A binder for this site on an archaeal DUF2007 domain-containing protein faces a mixed surface. Its strands are rich in small polar side chains, interspersed with hydrophobic and charged ones, so close packing has to be reconciled with hydrogen bonding.

The target sequence: MEGAIIEVCSGDTAFTIVPENPPEISIEAIVERIEKSGFSCSLSSKFCHTFDGEFEMTLYPSGRLLVRAPNIEEAKKIAALHIGEWLAS

The starting binder, a nanobody: QVQLQESGGGLVQAGSSLRLACAATGSTFGIELMGWYRQAPGKQRGMVAIIASSGGADYADSVKGRFTISRDNAKNTVYLQMNSLKPEDTATYYCHAFQVDDGGGPVRMRHYWGQGTQVTVSS

Predicted structure:
């Protein structure tokens, strides 16, 4: 899958996953794919979408994901498993 | 931690106006969104209006043209001006804030809710 760059926010409870390329599909399509994976959208707006499920995350219009994970190893696993699934055109 | 304090609810007749206020206090750095949600008995909580720290706003279709959200960033306070109130606007109105705080500690994605303020619109 297309690689994802993980930017670590200060601390180890949330991580930013930035796709290597901007997504070619709409945010609405990405939201549907995330929900299909078993997440519930808890906030939906033109500014961001927040999700609850196996972990908390926030989707921004640029395709950037902010994910709650206990450590960077888990955040990298999230990126490897899901970025292609959710963001690919 | 952020505490949200709502005010301004009440019982009014249809066609009247009310102004809700919500003040955020505490560790308010990184609040990206503030807004209002409402819930009537037996219904799901739904978005009414959201305002970003930049000042951009988003509204539910049912309130567009009647409600206006505004924000005083210096006071960390949002306001909901509710005009032309209808009986279907009757609900408990909850202030909400979404915070992504990355200023010096572990990053936190936090949702905060007020206790709610009742708005009742009689016909």
């Amino acid at each position: 899958m297309e690689g994802a760059i993980i930017e670590v926010c200060s601390g180890d409870t949330a991580f930013t996953i930035v796709p290597e390329n901007p997504p070619e599909i709409s945010i609405e399509a990405i939201v549907e794919r995330i929900e299909k994976s078993g997440f519930s959208c808890s906030l939906s707006s033109k500014f961001c979408h927040t999700f609850d499920g196996e972990f908390e995350m926030t989707l921004y219009p640029s395709g950037r994901l902010l994910v709650r994970a206990p450590n960077i190893e888990e955040a990298k696993k999230i990126a490897a498993l899901h970025i292609g699934e959710w963001l690919a055109s | 931690q952020v505490q949200l304090q709502e005010s301004g609810g009440g019982l009014v007749q249809a066609g009247s106006s009310l102004r809700l206020a919500c003040a955020a206090t505490g560790s308010t750095f990184g609040i990206e969104l503030m807004g209002w949600y409402r819930q009537a008995p037996g219904k799901q909580r739904g978005m009414v209006a959201i305002i970003a720290s930049s000042g951009g706003a988003d509204y539910a279709d049912s309130v567009k043209g009647r409600f206006t959200i505004s924000r005083d960033n210096a006071k960390n306070t949002v306001y909901l001006q509710m005009n032309s109130l209808k009986p279907e606007d009757t609900a408990t109105y909850y202030c909400h804030a979404f915070q992504v705080d990355d200023g010096g500690g572990p990053v936190r994605m936090r949702h905060y809710w007020g206790q709610g303020t009742q708005v009742t619109v009689s016909s």

All structures and binding outcomes here are computed by a model, not measured. Numbering is sequential along each chain, with no antibody scheme. Each round alters the incumbent, the best design so far. Replaced residues always belong to the binder, and the partners they touch to the target.

Q: Glu32 in CDR1 hydrogen-bonds to Tyr60, and Val107 in CDR3 rests against Cys9, Ser10 and Ala14. Tighter or looser binding after E32P/V107H?

A: Looser, the model predicts, and it finds no reliable docking. Proline cannot supply that hydrogen bond and histidine may be too bulky, but either could be responsible.

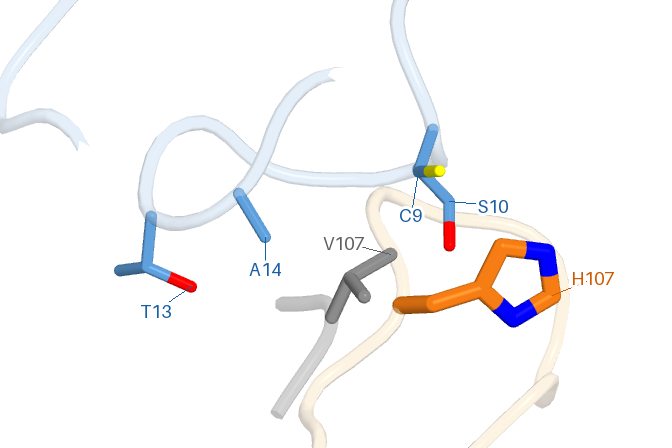
V107H overlaid on the earlier pose near Cys9, Ser10 and Ala14, with the old side chain gray, the new orange and target residues blue. Throughout, dashed lines are the polar contacts of just the one model drawn; the text goes by what most predictions agree on, which may be fewer bonds.

Q: Asp58 in CDR2 only grazes Ser45, Lys46 and Phe47. How should D58G rank against the incumbent?

A: Below it in predicted binding, with no trustworthy pose. Glycine may make the backbone too flexible, or remove a useful negative charge near the target's Lys46.

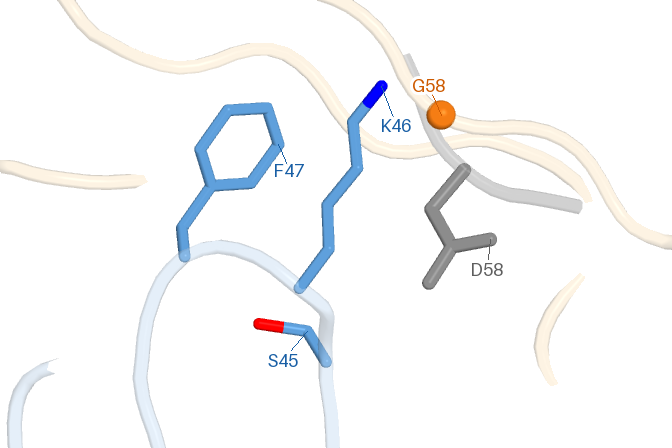
D58G beside the target's Ser45, Lys46 and Phe47.

Q: Pro106 in CDR3 brushes Ser10, Gly11 and Thr13. What is the effect of P106S?

A: Negative, by prediction. The placement of the binder becomes uncertain, which such faint contacts do not explain.

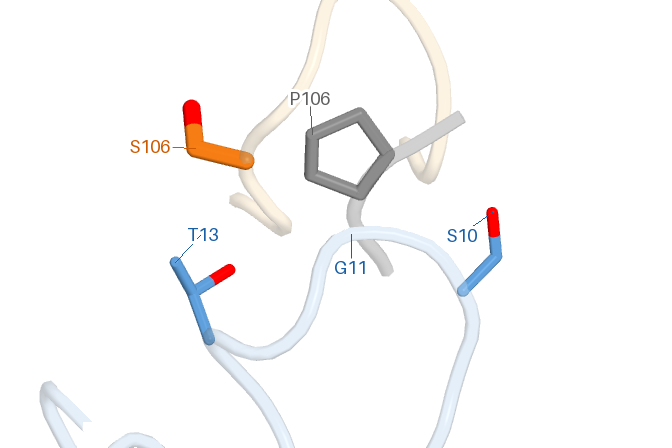
P106S beside the target's Ser10, Gly11 and Thr13.

Q: Phe98 in CDR3 lies against Cys48, Thr50 and Thr58, while Pro106 stays at the margin. Would you call F98M/P106A a gain or a loss?

A: Seemingly a loss in modelled binding, with no dependable complex. Flexible methionine may cover the strands less well than a flat ring, though alanine could also be the cause.

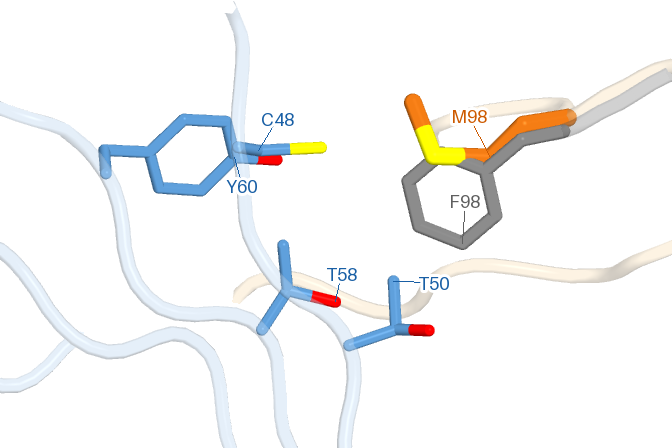
F98M overlaid on the earlier pose near the target's Cys48, Thr50 and Thr58.

Q: In CDR3, Asp102 skims Ser10, and Met109 presses on Glu56, Met57, Leu66 and Arg68. Is it true that D102R/M109S leaves binding unaffected?

A: Yes, essentially unaffected in the prediction, and the incumbent stays. Arg102 finds no stable partner, and Ser109 just reaches the target's Glu56 and Arg68. The binder's Asp58 gains a hydrogen bond to the target's Lys46 backbone, perhaps offsetting the lost packing.

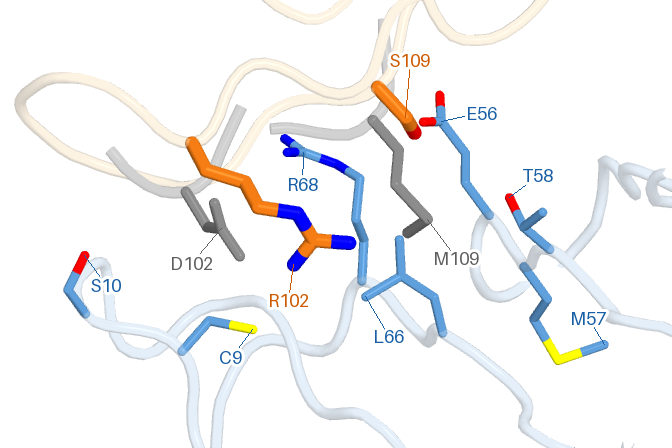
D102R/M109S near the target's Ser10, Glu56, Leu66 and Arg68.

Q: Val100 in CDR3 sits against Leu66, and Pro106 has only its glancing contacts. Tighter or looser after V100I/P106L?

A: Looser, as computed, without a credible pose. Isoleucine is a modest enlargement, so suspicion falls on leucine, but this round cannot separate them.

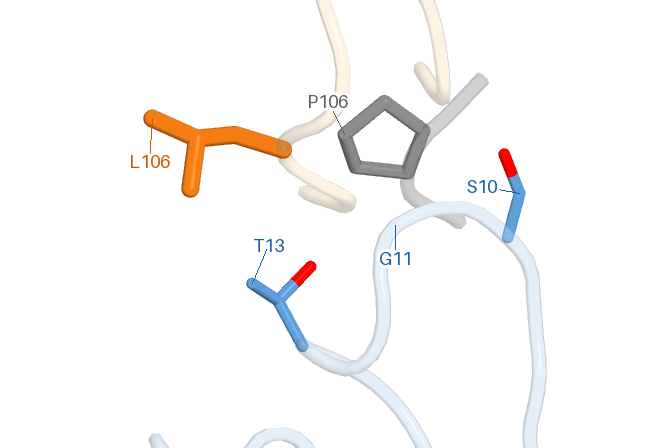
P106L beside the target's Ser10, Gly11 and Thr13.

Q: Ala52 in CDR2 meets the ring of Phe47, and Pro106 lies near Ser10. Where should A52D/P106V rank?

A: Below the incumbent in expected binding, and the docking is unresolved. A carboxylate pressed against a hydrophobic ring would probably be costly, although valine may contribute.

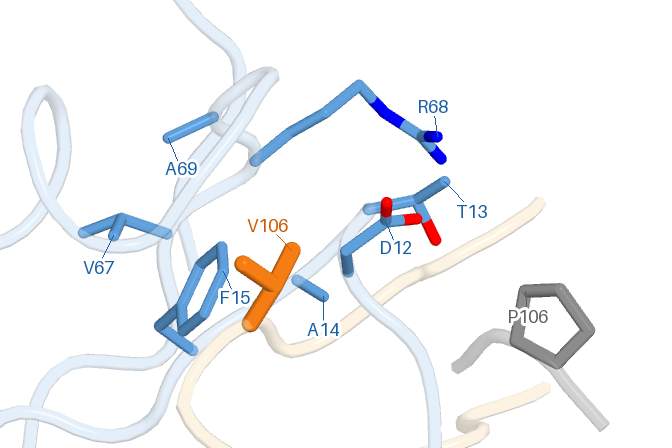
P106V overlaid on the earlier pose near the target's Thr13, Ala14 and Arg68.

Q: Val100 touches Leu66, and Asp102 skims Ser10. What does V100W/D102R do to binding?

A: Positive, strongly so in the model, and this becomes the incumbent. Trp100 spreads over the target's Glu56, Met57, Thr58, Leu66 and Arg68 and hydrogen-bonds to Thr58, while Arg102 merely brushes Ser10 and Leu66.

Other contacts shift. The binder's Arg108 now meets the target's Arg68, and its Asp58 meets Phe47. The binder's Gly105 loses a backbone hydrogen bond to Ser10, its Val107 leaves Cys9, and its Met109 leaves Leu66. The broad indole, which both packs and donates a hydrogen bond, is the likelier cause of the gain, but it is not tested alone.

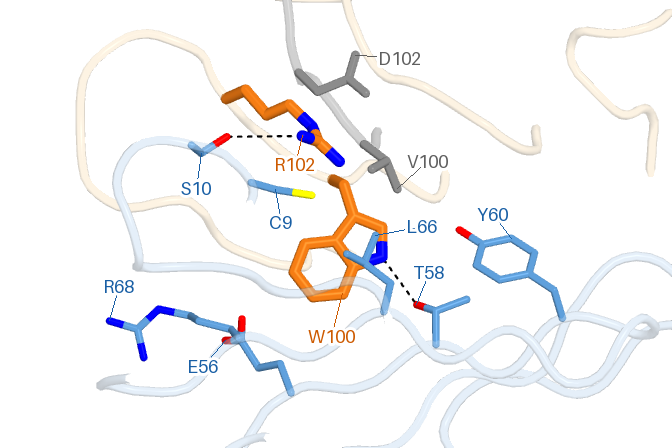
V100W/D102R near the target's Ser10, Glu56, Thr58, Leu66 and Arg68.

Q: Pro106 now grazes Arg68, and Arg108 in CDR3 lies against that same residue despite their like charges. Is P106T/R108D a gain or a loss, in your view?

A: Seemingly a large loss in predicted binding, with no convincing pose. Reversing the charge looks attractive, but short aspartate may forfeit arginine's packing and face repulsion from the target's Glu56. Threonine's share is unknown here.

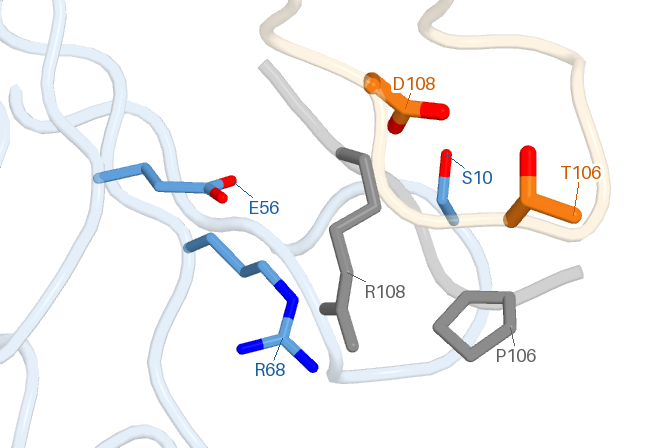
P106T/R108D overlaid on the earlier pose near the target's Ser10, Glu56 and Arg68.

Q: Met109 now contacts Thr50 and Glu56, and its backbone hydrogen-bonds to Glu56. Is it true that M109Q makes no difference?

A: No, binding is predicted to rise, and the replacement is kept. Gln109 preserves those contacts and adds hydrogen bonds to the target's Thr58 and Phe51 backbone. Its amide seems to suit these polar surroundings while retaining methionine's reach.

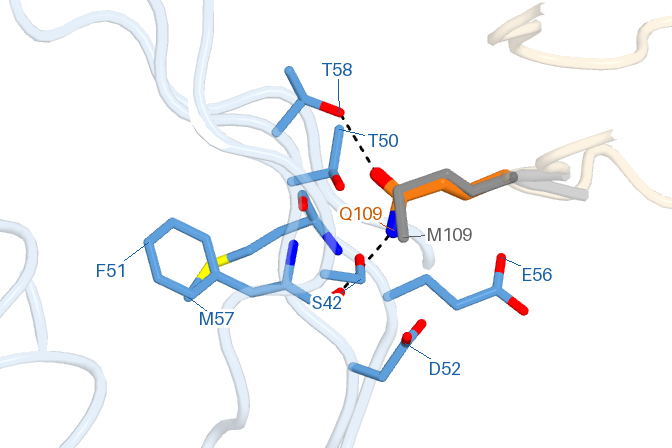
M109Q among the target's Thr50, Phe51, Glu56 and Thr58.

Q: Pro106 lightly touches Thr13 and Arg68, while Gln109 hydrogen-bonds to Phe51, Glu56 and Thr58. Tighter or looser after P106D/Q109R?

A: Much looser, the model suggests, and no pose is secure. Arginine is longer than glutamine and its side chain cannot accept hydrogen bonds, so it may not fit. The aspartate could also be to blame.

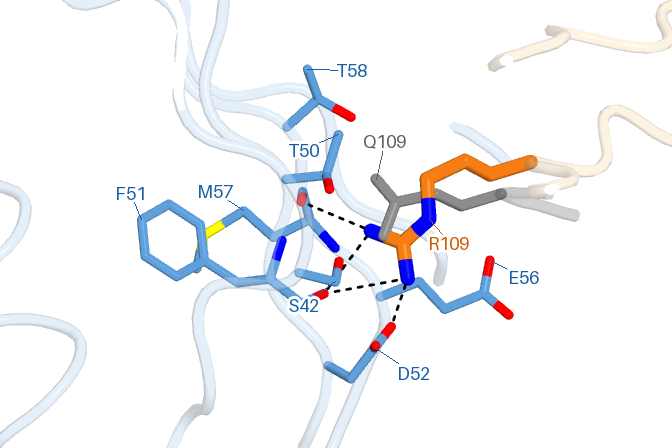
Q109R among the target's Thr50, Phe51, Glu56 and Thr58.

Q: Asp58 rests on Lys46 and Phe47, and Pro106 still brushes Thr13 and Arg68. How should D58E/P106T rank?

A: Above the incumbent in predicted binding, so both replacements carry forward. Glu58 lies along the target's Lys46 and hydrogen-bonds to its backbone, plausibly helped by the extra methylene. Thr106 remains peripheral, and the binder's Arg102 settles against the target's Ser10. Credit cannot be divided, but threonine's acceptability here points toward R108D in the earlier pairing.

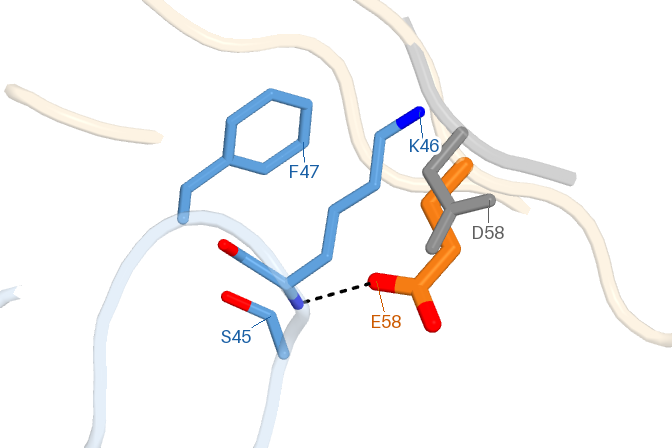
D58E beside the target's Ser45, Lys46 and Phe47.

Q: Glu58 both packs and hydrogen-bonds at Lys46. What is the effect of E58V?

A: Negative, and heavily so by computation. Val58 touches the target's Lys46 and Phe47, but its side chain cannot hydrogen-bond. The binder's Ala57 also loses its backbone bond to Lys46, its Glu32 stops packing on Tyr60, and its Leu33 leaves Cys48. Although the binder's Phe98 gains the target's Leu43, a polar anchor seems to have gone.

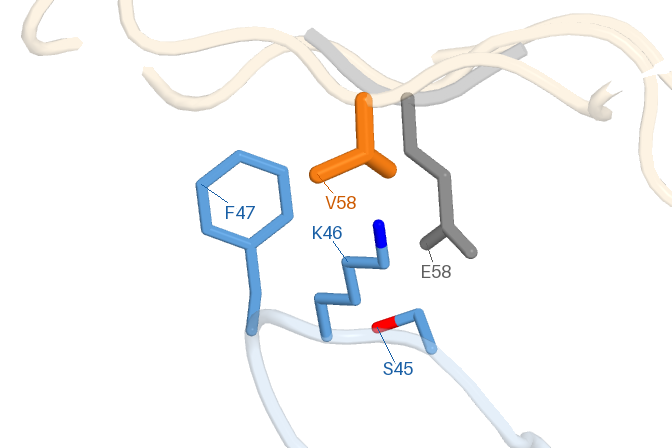
E58V beside the target's Ser45, Lys46 and Phe47.

Q: Starting again from Glu58 and its hold on Lys46, would you judge E58Y a gain or a loss?

A: Seemingly a large loss in modelled binding. Tyr58 leans on the target's Lys46 and Phe47 without making glutamate's hydrogen bond. Again the binder's Ala57 loses its bond and Glu32 its packing, and this time its Leu33 leaves Leu43. Added bulk apparently cannot substitute for the acid.

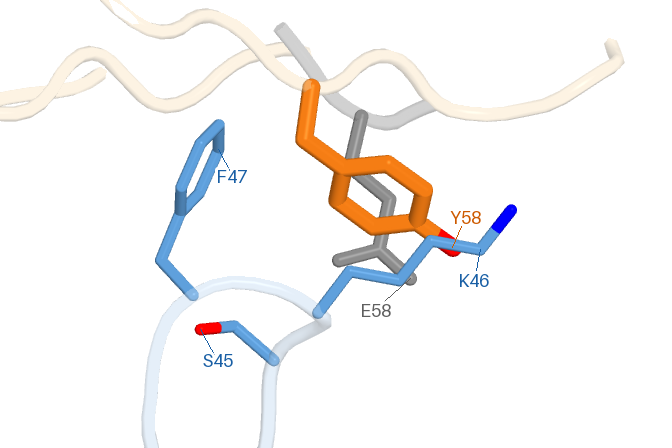
E58Y beside the target's Ser45, Lys46 and Phe47.

Q: Phe98 covers Cys48, Thr50 and Thr58. Trp100 spans Glu56 to Thr58 and Leu66 to Arg68, with a hydrogen bond to Thr58. Is it true that F98Y/W100V leaves binding unchanged?

A: No, binding is expected to drop sharply. Tyr98 keeps the target's Cys48 and Thr50 and hydrogen-bonds to Thr58, but Val100 reaches only Leu66. The binder's Glu32, Leu33 and Arg102 also shed packing contacts. Losing the indole's coverage is the probable reason, though tyrosine may share responsibility.

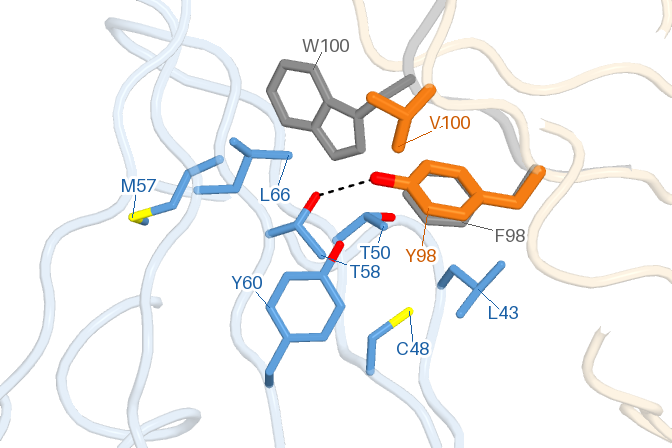
F98Y/W100V near the target's Cys48, Thr50, Thr58 and Leu66.

Q: Glu32 lies against Tyr60 and hydrogen-bonds to it. Tighter or looser after E32L?

A: Looser, in the prediction. Leu32 hardly reaches the target's Tyr60. The binder's His96 gains contact with Leu43, but its Leu33 leaves Cys48, its Arg102 leaves Ser10, and its Val107 loses a backbone hydrogen bond to Thr13. The tyrosine seems to need a partner for its hydroxyl.

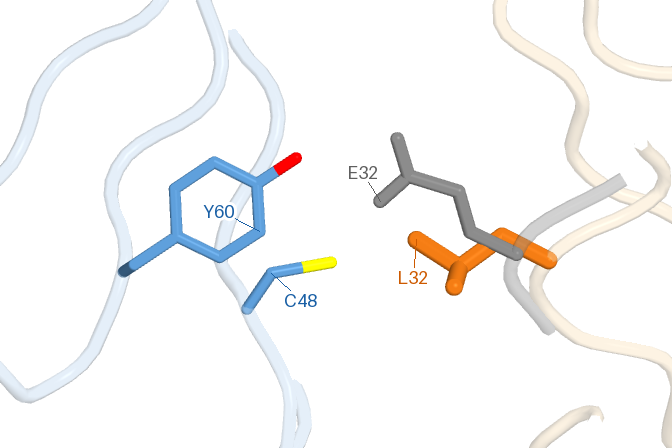
E32L near the target's Cys48 and Tyr60.

The best design overall carries D58E/V100W/D102R/P106T/M109Q. It has a confidently modelled interface and is predicted to bind far better than the start.

Its sequence: QVQLQESGGGLVQAGSSLRLACAATGSTFGIELMGWYRQAPGKQRGMVAIIASSGGAEYADSVKGRFTISRDNAKNTVYLQMNSLKPEDTATYYCHAFQWDRGGGTVRQRHYWGQGTQVTVSS

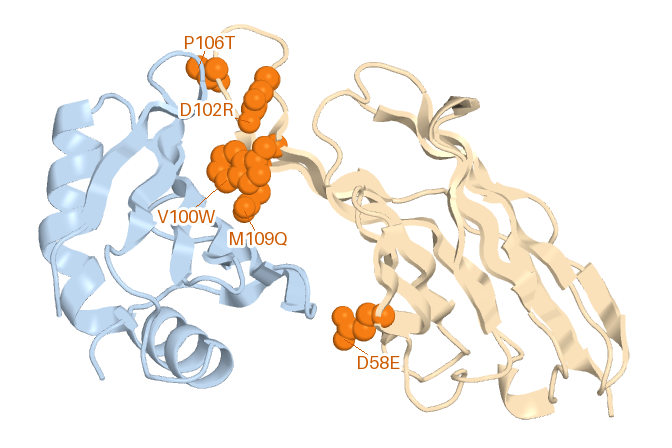
The final complex, with the target pale blue, the binder pale orange and side chains that differ from the start as orange spheres.

Q: What does this target want from a binder?

A: The predictions favor aromatic cover over its strands, with tryptophan at binder position 100 across the Thr58 and Leu66 patch and phenylalanine at 98 beside it. They also favor polar side chains of the right reach: glutamine at 109 for the target's Thr58 and Phe51 backbone, glutamate at 58 for its Lys46 backbone, and glutamate at 32 for its Tyr60.

Around these, the binder's Leu33, Ile50 and Ala52 give the target's Phe47 nonpolar company. The binder's Val107 rests on Ser10 and Ala14, its His111 hydrogen-bonds to Thr50, and its Arg108 forms a salt bridge with Glu56.

The predictions discourage trading either glutamate for a hydrophobic residue, or placing glycine at 58. Less certainly, since these came in pairs, they discourage shrinking 100, acids at 52 or 108, and arginine at 109. Position 106 deserves caution despite its light contact, as threonine is the only replacement there to appear in an improved design.